The binder, a nanobody, covered a surface of helices and an adjoining strand on a plasmid stabilization system protein from Gammaproteobacteria. On this surface, hydrophobic and aromatic side chains lay among glutamates and a few basic residues. All structures and outcomes below were computed by a structure prediction model rather than measured, and real binding may differ.

Target sequence: MKNKPVRIQYTKTFENLLNDLINHLGKHSNEEQVILRLESFIERFESLVSFTPKAAPISPYLLELGVILFREFTADNFRLLYRIIEEKGSRMIIADVIISQKQDIPKVLINYCLLYK

Starting binder sequence: EVQLVESGGGLVQPGGSLRLSCAASGFKNFFGGMYWVRQAPGKGLEWVATINVGGSEIYYVDSVKGRFTISRDNAKKSLYLQMNSLRAEDTAVYYCARSLSFEPPADVSLEDFDYRGQGTLVTVSS

Predicted complex (target, then binder):
């Protein structure tokens, strides 16, 4: 757990996808409650990767496409894709994608991940 | 269209208190690591405090520990800095800033902010 500091970075794509999720889910419920739910999910992700960066499995979606770079954290019906960059004396966690586990997984998200393999 | 606007600065005597606010507009949500930085007259930017997305990780520069408290309200898209026991050396323009990178204090880079406000002046003078 404490041998290497962990730094966490979120991409602009992650922020855009987070905004899209809030807009989509906010149509069907209270937007403030959606934000609180997503904050809780993100805090769980940060806690997990700070203790055990590799605890989440390699993303099955991307593994089927031959991409092994991304791991997938799943909780509370959300899915977060991240990668680990090993540095001298530290680890950088880069969170690229957040989506719902519902049936409307956007093809654009898959294309984004393929563009950055 | 994205803006961060600071408020709450003013003139205060040593030992006094001020509460700074930062209101975000144009953001869909109030995401990212949030920072207070300051610039004293004739000096460069100095990092003061930082808070992660959920508010569970908070760091301060040593000179303000125990006197300043950073907080955020993501639903109101607001960042705050409660400043107590103010000293003359706290005189500066205070800026709020956002970064998608959240780093431990030893690794904080003042160049990593993608948004910074126009600032609010705090003057601590006897």
């Amino acid at each position: 757990m404490k041998n290497k500091p962990v730094r966490i970075q979120y991409t602009k794509t992650f922020e855009n996808l987070l905004n899209d999720l809030i807009n989509h889910l906010g149509k069907h419920s209270n937007e403030e409650q959606v934000i609180l739910r997503l904050e809780s999910f993100i805090e769980r992700f940060e806690s997990l990767v700070s203790f055990t960066p590799k605890a989440a499995p390699i993303s099955p979606y991307l593994l089927e496409l031959g991409v092994i770079l991304f791991r997938e954290f799943t909780a509370d019906n959300f899915r977060l894709l991240y990668r680990i960059i090993e540095e001298k004396g530290s680890r950088m966690i880069i969170a690229d994608v957040i989506i719902s586990q519902k049936q409307d997984i956007p093809k654009v998200l898959i294309n984004y991940c393929l563009l950055y393999k | 269209e994205v803006q961060l606007v600071e408020s709450g600065g003013g003139l205060v005597q040593p030992g006094g208190s001020l509460r700074l606010s930062c209101a975000a507009s144009g953001f869909k949500n109030f995401f990212g690591g949030m920072y207070w930085v300051r610039q004293a007259p004739g000096k460069g930017l100095e990092w003061v405090a930082t808070i992660n997305v959920g508010g569970s990780e908070i760091y301060y520069v040593d000179s303000v520990k125990g006197r300043f408290t950073i907080s955020r309200d993501n639903a109101k898209k607001s960042l705050y800095l409660q400043m107590n026991s103010l000293r003359a050396e706290d005189t500066a323009v205070y800026y709020c800033a956002r970064s998608l990178s959240f780093e431990p204090p030893a690794d904080v880079s003042l160049e990593d902010f993608d948004y910074r406000g126009q600032g609010t002046l705090v003057t601590v003078s006897s």

Residues were numbered sequentially along each chain, not by an antibody scheme. In the starting design, the binder's CDR1 loop lay against the helical face around target L18 and I42, and CDR2 reached target E46. CDR3 ran along target residues R7 to Y10 and also met K12 and E15. Each trial was compared with the working design, the best one up to that point.

## Trial 1: L100Q

With L100Q in CDR3, the binder was predicted to bind far more weakly. L100 had rested against target Y10, K12 and E15 and shared a backbone hydrogen bond with Y10. The variant could not be placed reliably, so the loss of nonpolar packing was only an inferred cause. Leucine was retained.

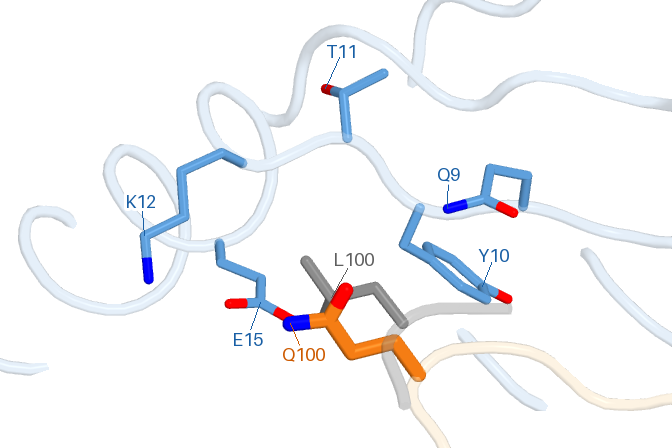
Binder L100Q, with the old side chain in gray, the new one in orange, and target Q9, Y10, T11, K12 and E15 in blue. Each close-up shows one of several predicted models, with close polar atoms joined by dashes; the text goes by what most predictions agree on, which may be fewer bonds.

## Trial 2: L100D

L100D underperformed severely in silico and was discarded. No dependable binding arrangement emerged. Aspartate would remove the leucine's hydrophobic surface from target Y10 and bring a negative charge near target E15, both plausible penalties.

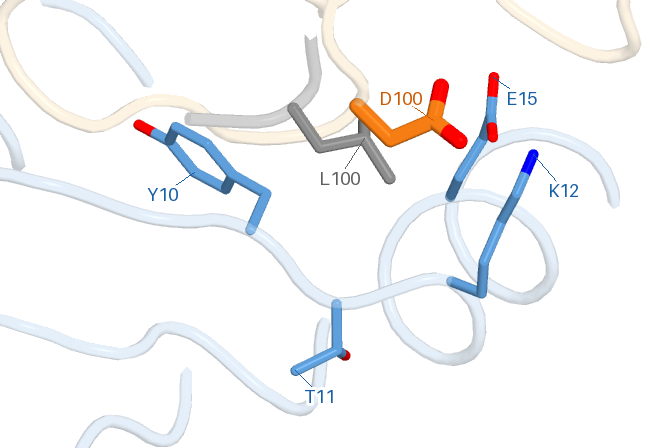
Binder L100D, laid onto the earlier pose, with target Y10, T11, K12 and E15.

## Trial 3: D114L

The CDR3 replacement D114L greatly weakened predicted binding and was not kept. D114 had formed a salt bridge with target K12, which leucine cannot do. That loss may have mattered, although the variant's position on the target was too uncertain to confirm it.

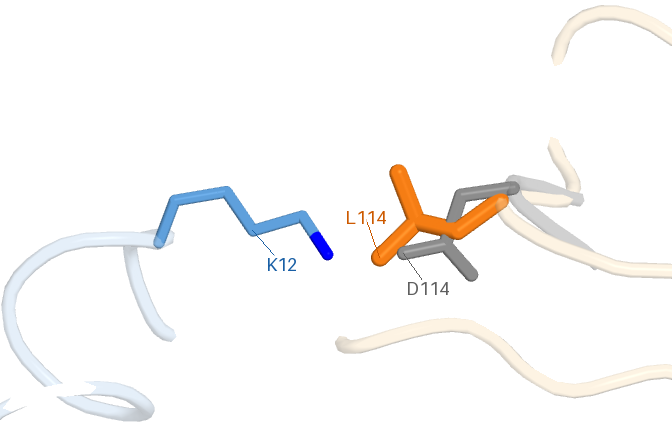
Binder D114L, laid onto the earlier pose, with target K12.

## Trial 4: N29K

N29K, in CDR1, underperformed in silico and was dropped. N29 had touched target L18 and I22 and hydrogen-bonded to N19, whereas the variant gave no trustworthy pose. A charged side chain may have been poorly suited to those hydrophobic neighbors.

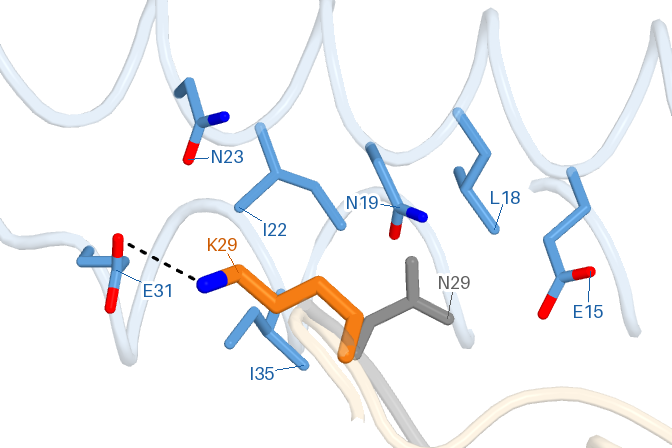
Binder N29K among target residues including L18, N19, I22 and I35.

## Trial 5: F102P

Predicted binding was much weaker after F102P in CDR3, so phenylalanine stayed. The backbone of F102 had hydrogen-bonded to that of target I8. Proline lacks an amide hydrogen and restricts backbone geometry, so it probably disrupted this pairing, though the variant had no reliable pose to inspect.

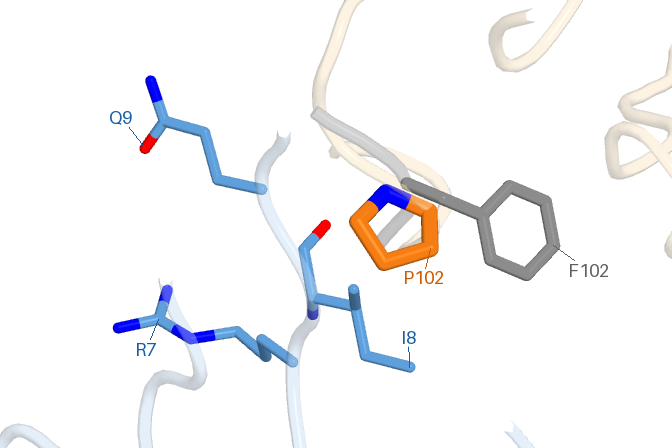
Binder F102P, laid onto the earlier pose, with target R7, I8 and Q9.

## Trial 6: E57L

E57L, in CDR2, outperformed the starting sequence in silico and became the working design. E57 had made no consistent contact, and L57 only grazed target S50. Elsewhere, binder E103 gained packing and a salt bridge with target R7, while binder N29 lost its contacts with L18 and N19. The leucine's own contact explained little, but removing a negative charge near an acidic surface may have helped.

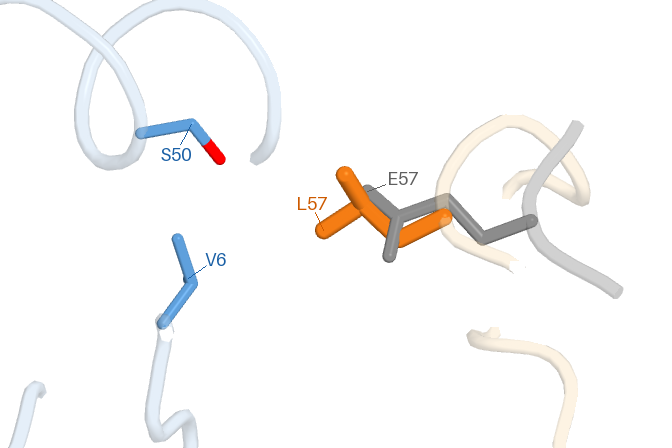
Binder E57L with target V6 and S50.

## Trial 7: L100I

L100I left predicted binding essentially unchanged and was not adopted. Isoleucine still lay against target Y10 and E15, but lacked the K12 contact and the backbone bond to Y10. Binder F31 shifted from target Y10 and F14 toward I22, L38 and E39. Hydrophobic bulk at position 100 thus appeared more important than the exact contacts.

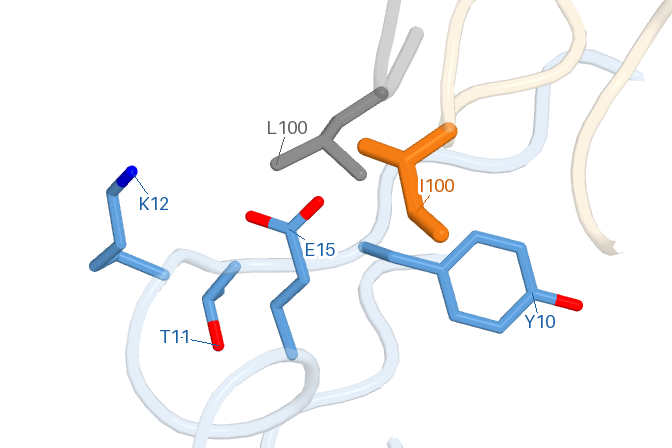
Binder L100I with target Y10, T11, K12 and E15.

## Trial 8: L100S

The L100S variant was predicted to bind far more weakly and was rejected. Serine merely brushed target Y10 and E15, without leucine's backbone bond, and binder R98 lost its salt bridge to E15. New CDR2 contacts with target E39, E43 and S47 evidently did not compensate. Together with the glutamine, aspartate and isoleucine results, this suggested a need for a sizeable nonpolar side chain.

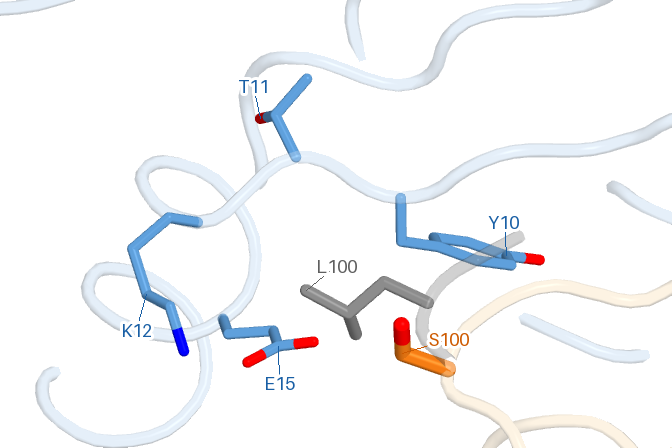
Binder L100S with target Y10, T11, K12 and E15.

## Trial 9: F27Y

F27Y, in CDR1, performed on a par with the working design in silico, and phenylalanine was kept. F27 had made only glancing contact with target E15, and tyrosine made no steady contact. The position seemed too peripheral for an added hydroxyl to matter.

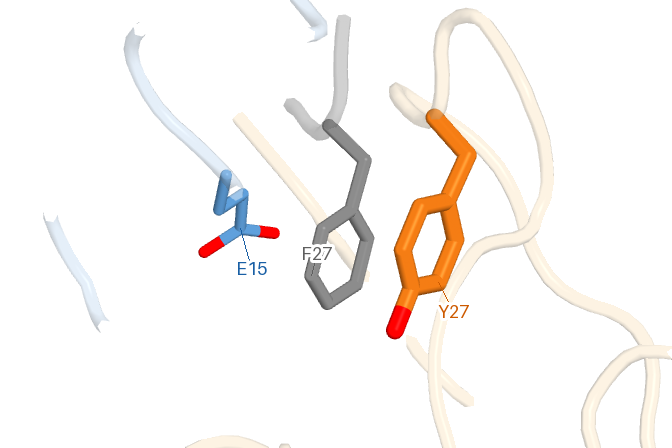
Binder F27Y with target E15.

## Trial 10: F31D

The CDR1 replacement F31D underperformed by a wide margin in silico and was discarded. F31 had nestled among target Y10, F14, L18 and I42, and the variant could not be confidently positioned. A short, charged side chain would leave this hydrophobic patch unfilled and be costly to bury.

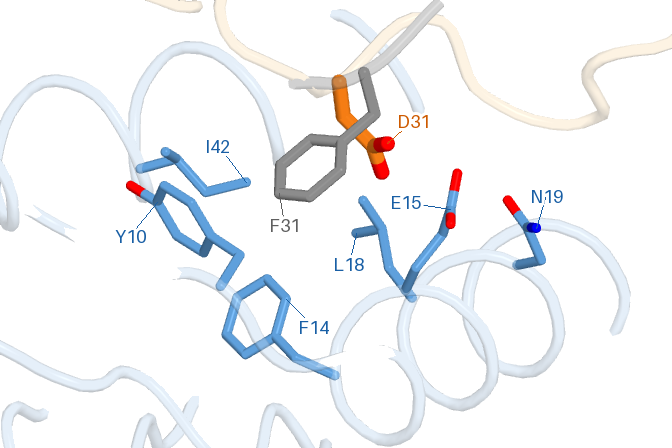
Binder F31D, laid onto the earlier pose, with target residues including Y10, F14, L18 and I42.

## Trial 11: D107E

With D107E in CDR3, the binder was predicted to bind more tightly, and the replacement was carried forward alongside E57L. Although D107 had touched target R7 at the start, it had no steady contact by this stage, and neither did E107. Binder Y59 gained packing against target P5 and a hydrogen bond to the backbone of V6. Contacts at position 107 did not explain the gain, which may have been indirect.

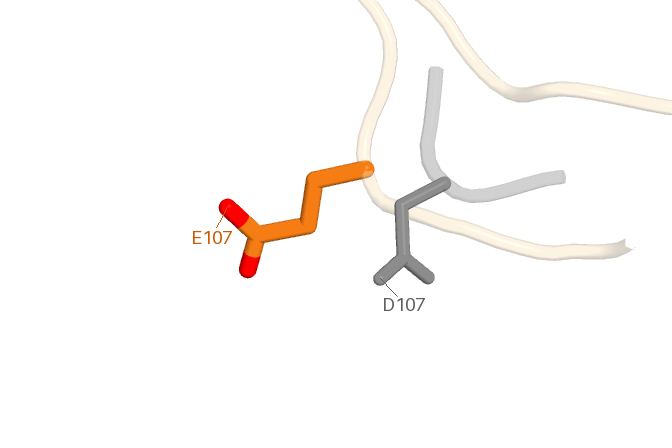
Binder D107E, with no target residue close enough to be drawn.

## Trial 12: G54E

G54E, in CDR2, weakened predicted binding and was not retained. The glycine backbone had hydrogen-bonded to target E46. E54 instead bonded to the backbone of target S40 and, through its own backbone, to E43, but its charge sat close to E39 and E43. Binder N52 and L57 also lost packing against target E46 and V6, respectively. Repulsion and a displaced loop probably outweighed the new bonds.

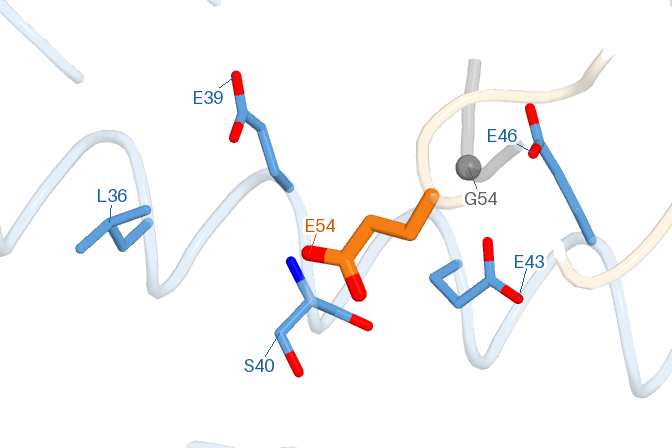
Binder G54E with target L36, E39, S40, E43 and E46.

## Trial 13: F102Y

F102Y underperformed in silico, leaving the working design unchanged. Tyrosine preserved the backbone bond to target I8 and added packing against it. However, binder L57 and Y59 lost their hold on the target's P5–V6 segment, suggesting that the local gain came at the expense of CDR2.

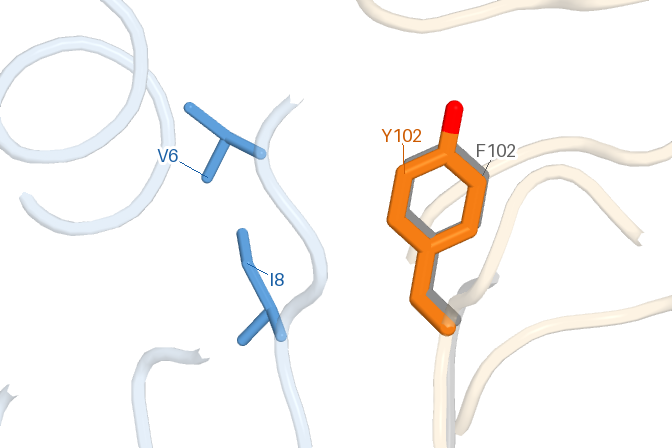
Binder F102Y with target V6 and I8.

## Trial 14: F102L

The F102L variant was predicted to bind more weakly and was set aside. Leucine also kept the backbone bond and packed against target I8. CDR2 gained contacts with target E39 and E43, but binder G54, L57 and Y59 lost contacts with E46, V6 and P5, respectively. As with tyrosine, a disturbed CDR2 was a plausible cause.

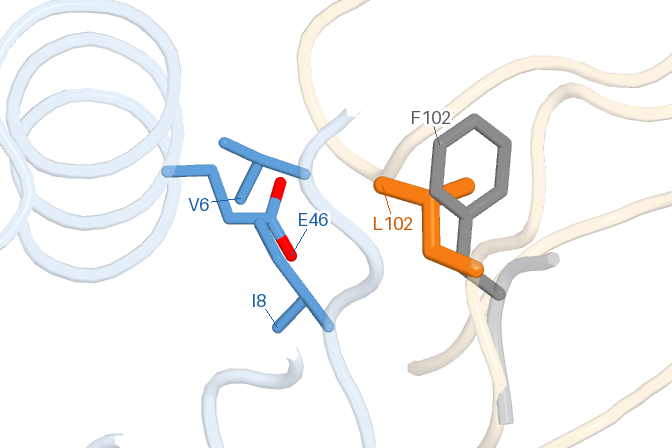
Binder F102L with target V6, I8 and E46.

## Trial 15: N29L

N29L outperformed the working design in silico and was incorporated. By then N29 touched only target I22, whereas leucine reached L18, I35, L38 and E39. Binder K28 and framework residue N74 lost packing against target N19 and E39, respectively. Better filling of this largely hydrophobic site likely outweighed those losses, consistent with the poorer result for lysine.

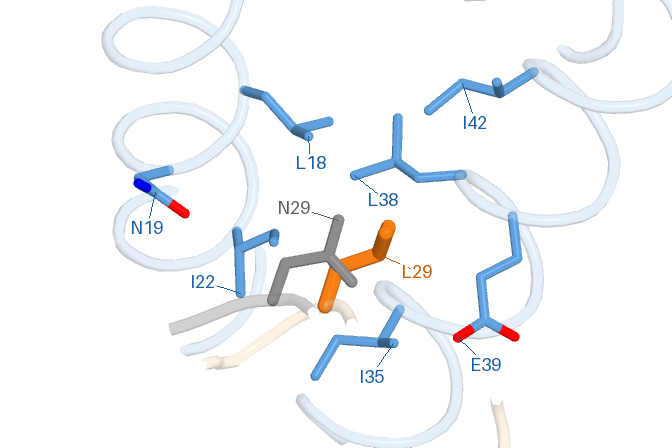
Binder N29L with target residues including L18, I22, I35, L38 and E39.

## Trial 16: L29S

After L29S, predicted binding was far weaker, and leucine was kept. Serine exchanged the packing against target L18, I35, L38 and E39 for a hydrogen bond to E39. That polar contact apparently could not substitute for buried hydrophobic surface.

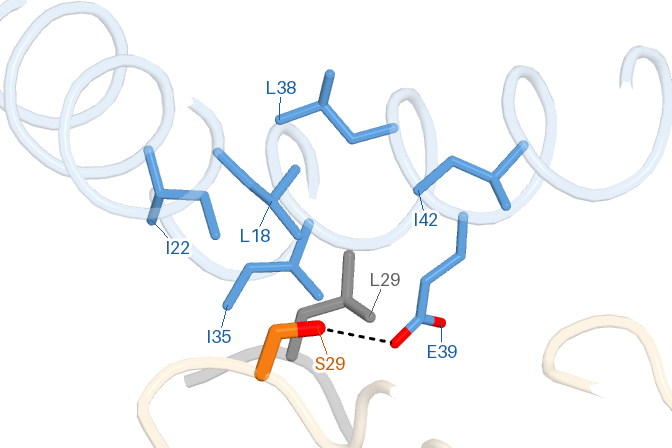
Binder L29S with target L18, I22, I35, L38, E39 and I42.

## Final design and target preferences

The best design combined N29L, E57L and D107E. It was predicted to bind far more tightly than the starting design, with a confidently modelled interface.

Final binder sequence: EVQLVESGGGLVQPGGSLRLSCAASGFKLFFGGMYWVRQAPGKGLEWVATINVGGSLIYYVDSVKGRFTISRDNAKKSLYLQMNSLRAEDTAVYYCARSLSFEPPAEVSLEDFDYRGQGTLVTVSS

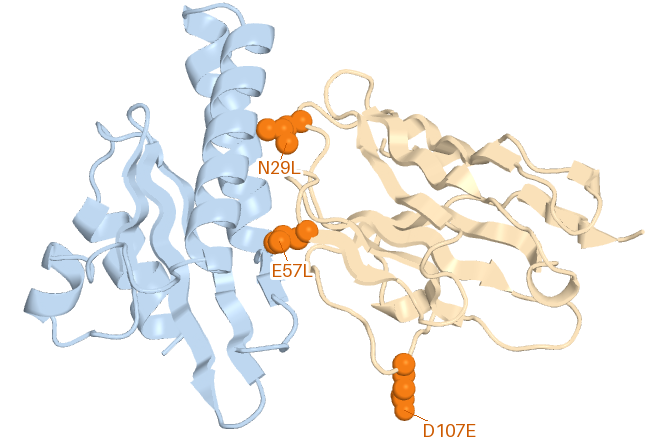
The final complex, with the target in pale blue, the binder in pale orange, and side chains that differ from the start as orange spheres.

The predictions favored hydrophobic anchors at binder positions 29, 31 and 100: leucine against target L18, I35 and L38, phenylalanine among Y10, F14, L18 and I42, and leucine or isoleucine over Y10 and E15. At binder position 102, they favored backbone pairing with target I8, with phenylalanine ahead of tyrosine or leucine.

Around these anchors, binder K28, R98 and E103 formed salt bridges with target E31, E15 and R7, respectively, although none of these positions was varied. Aspartate was preferred to leucine at binder position 114, even though its salt bridge to K12 was absent from the final model. Glutamate was preferred to aspartate at 107, without direct contact. In CDR2, the predictions favored glycine at 54, bonded to target E46, and leucine at 57, which finally lay against target V6 and S50. They disfavored polar or charged side chains at the hydrophobic anchors, proline at 102, and glutamate at 54 or 57, near the target's acidic helix.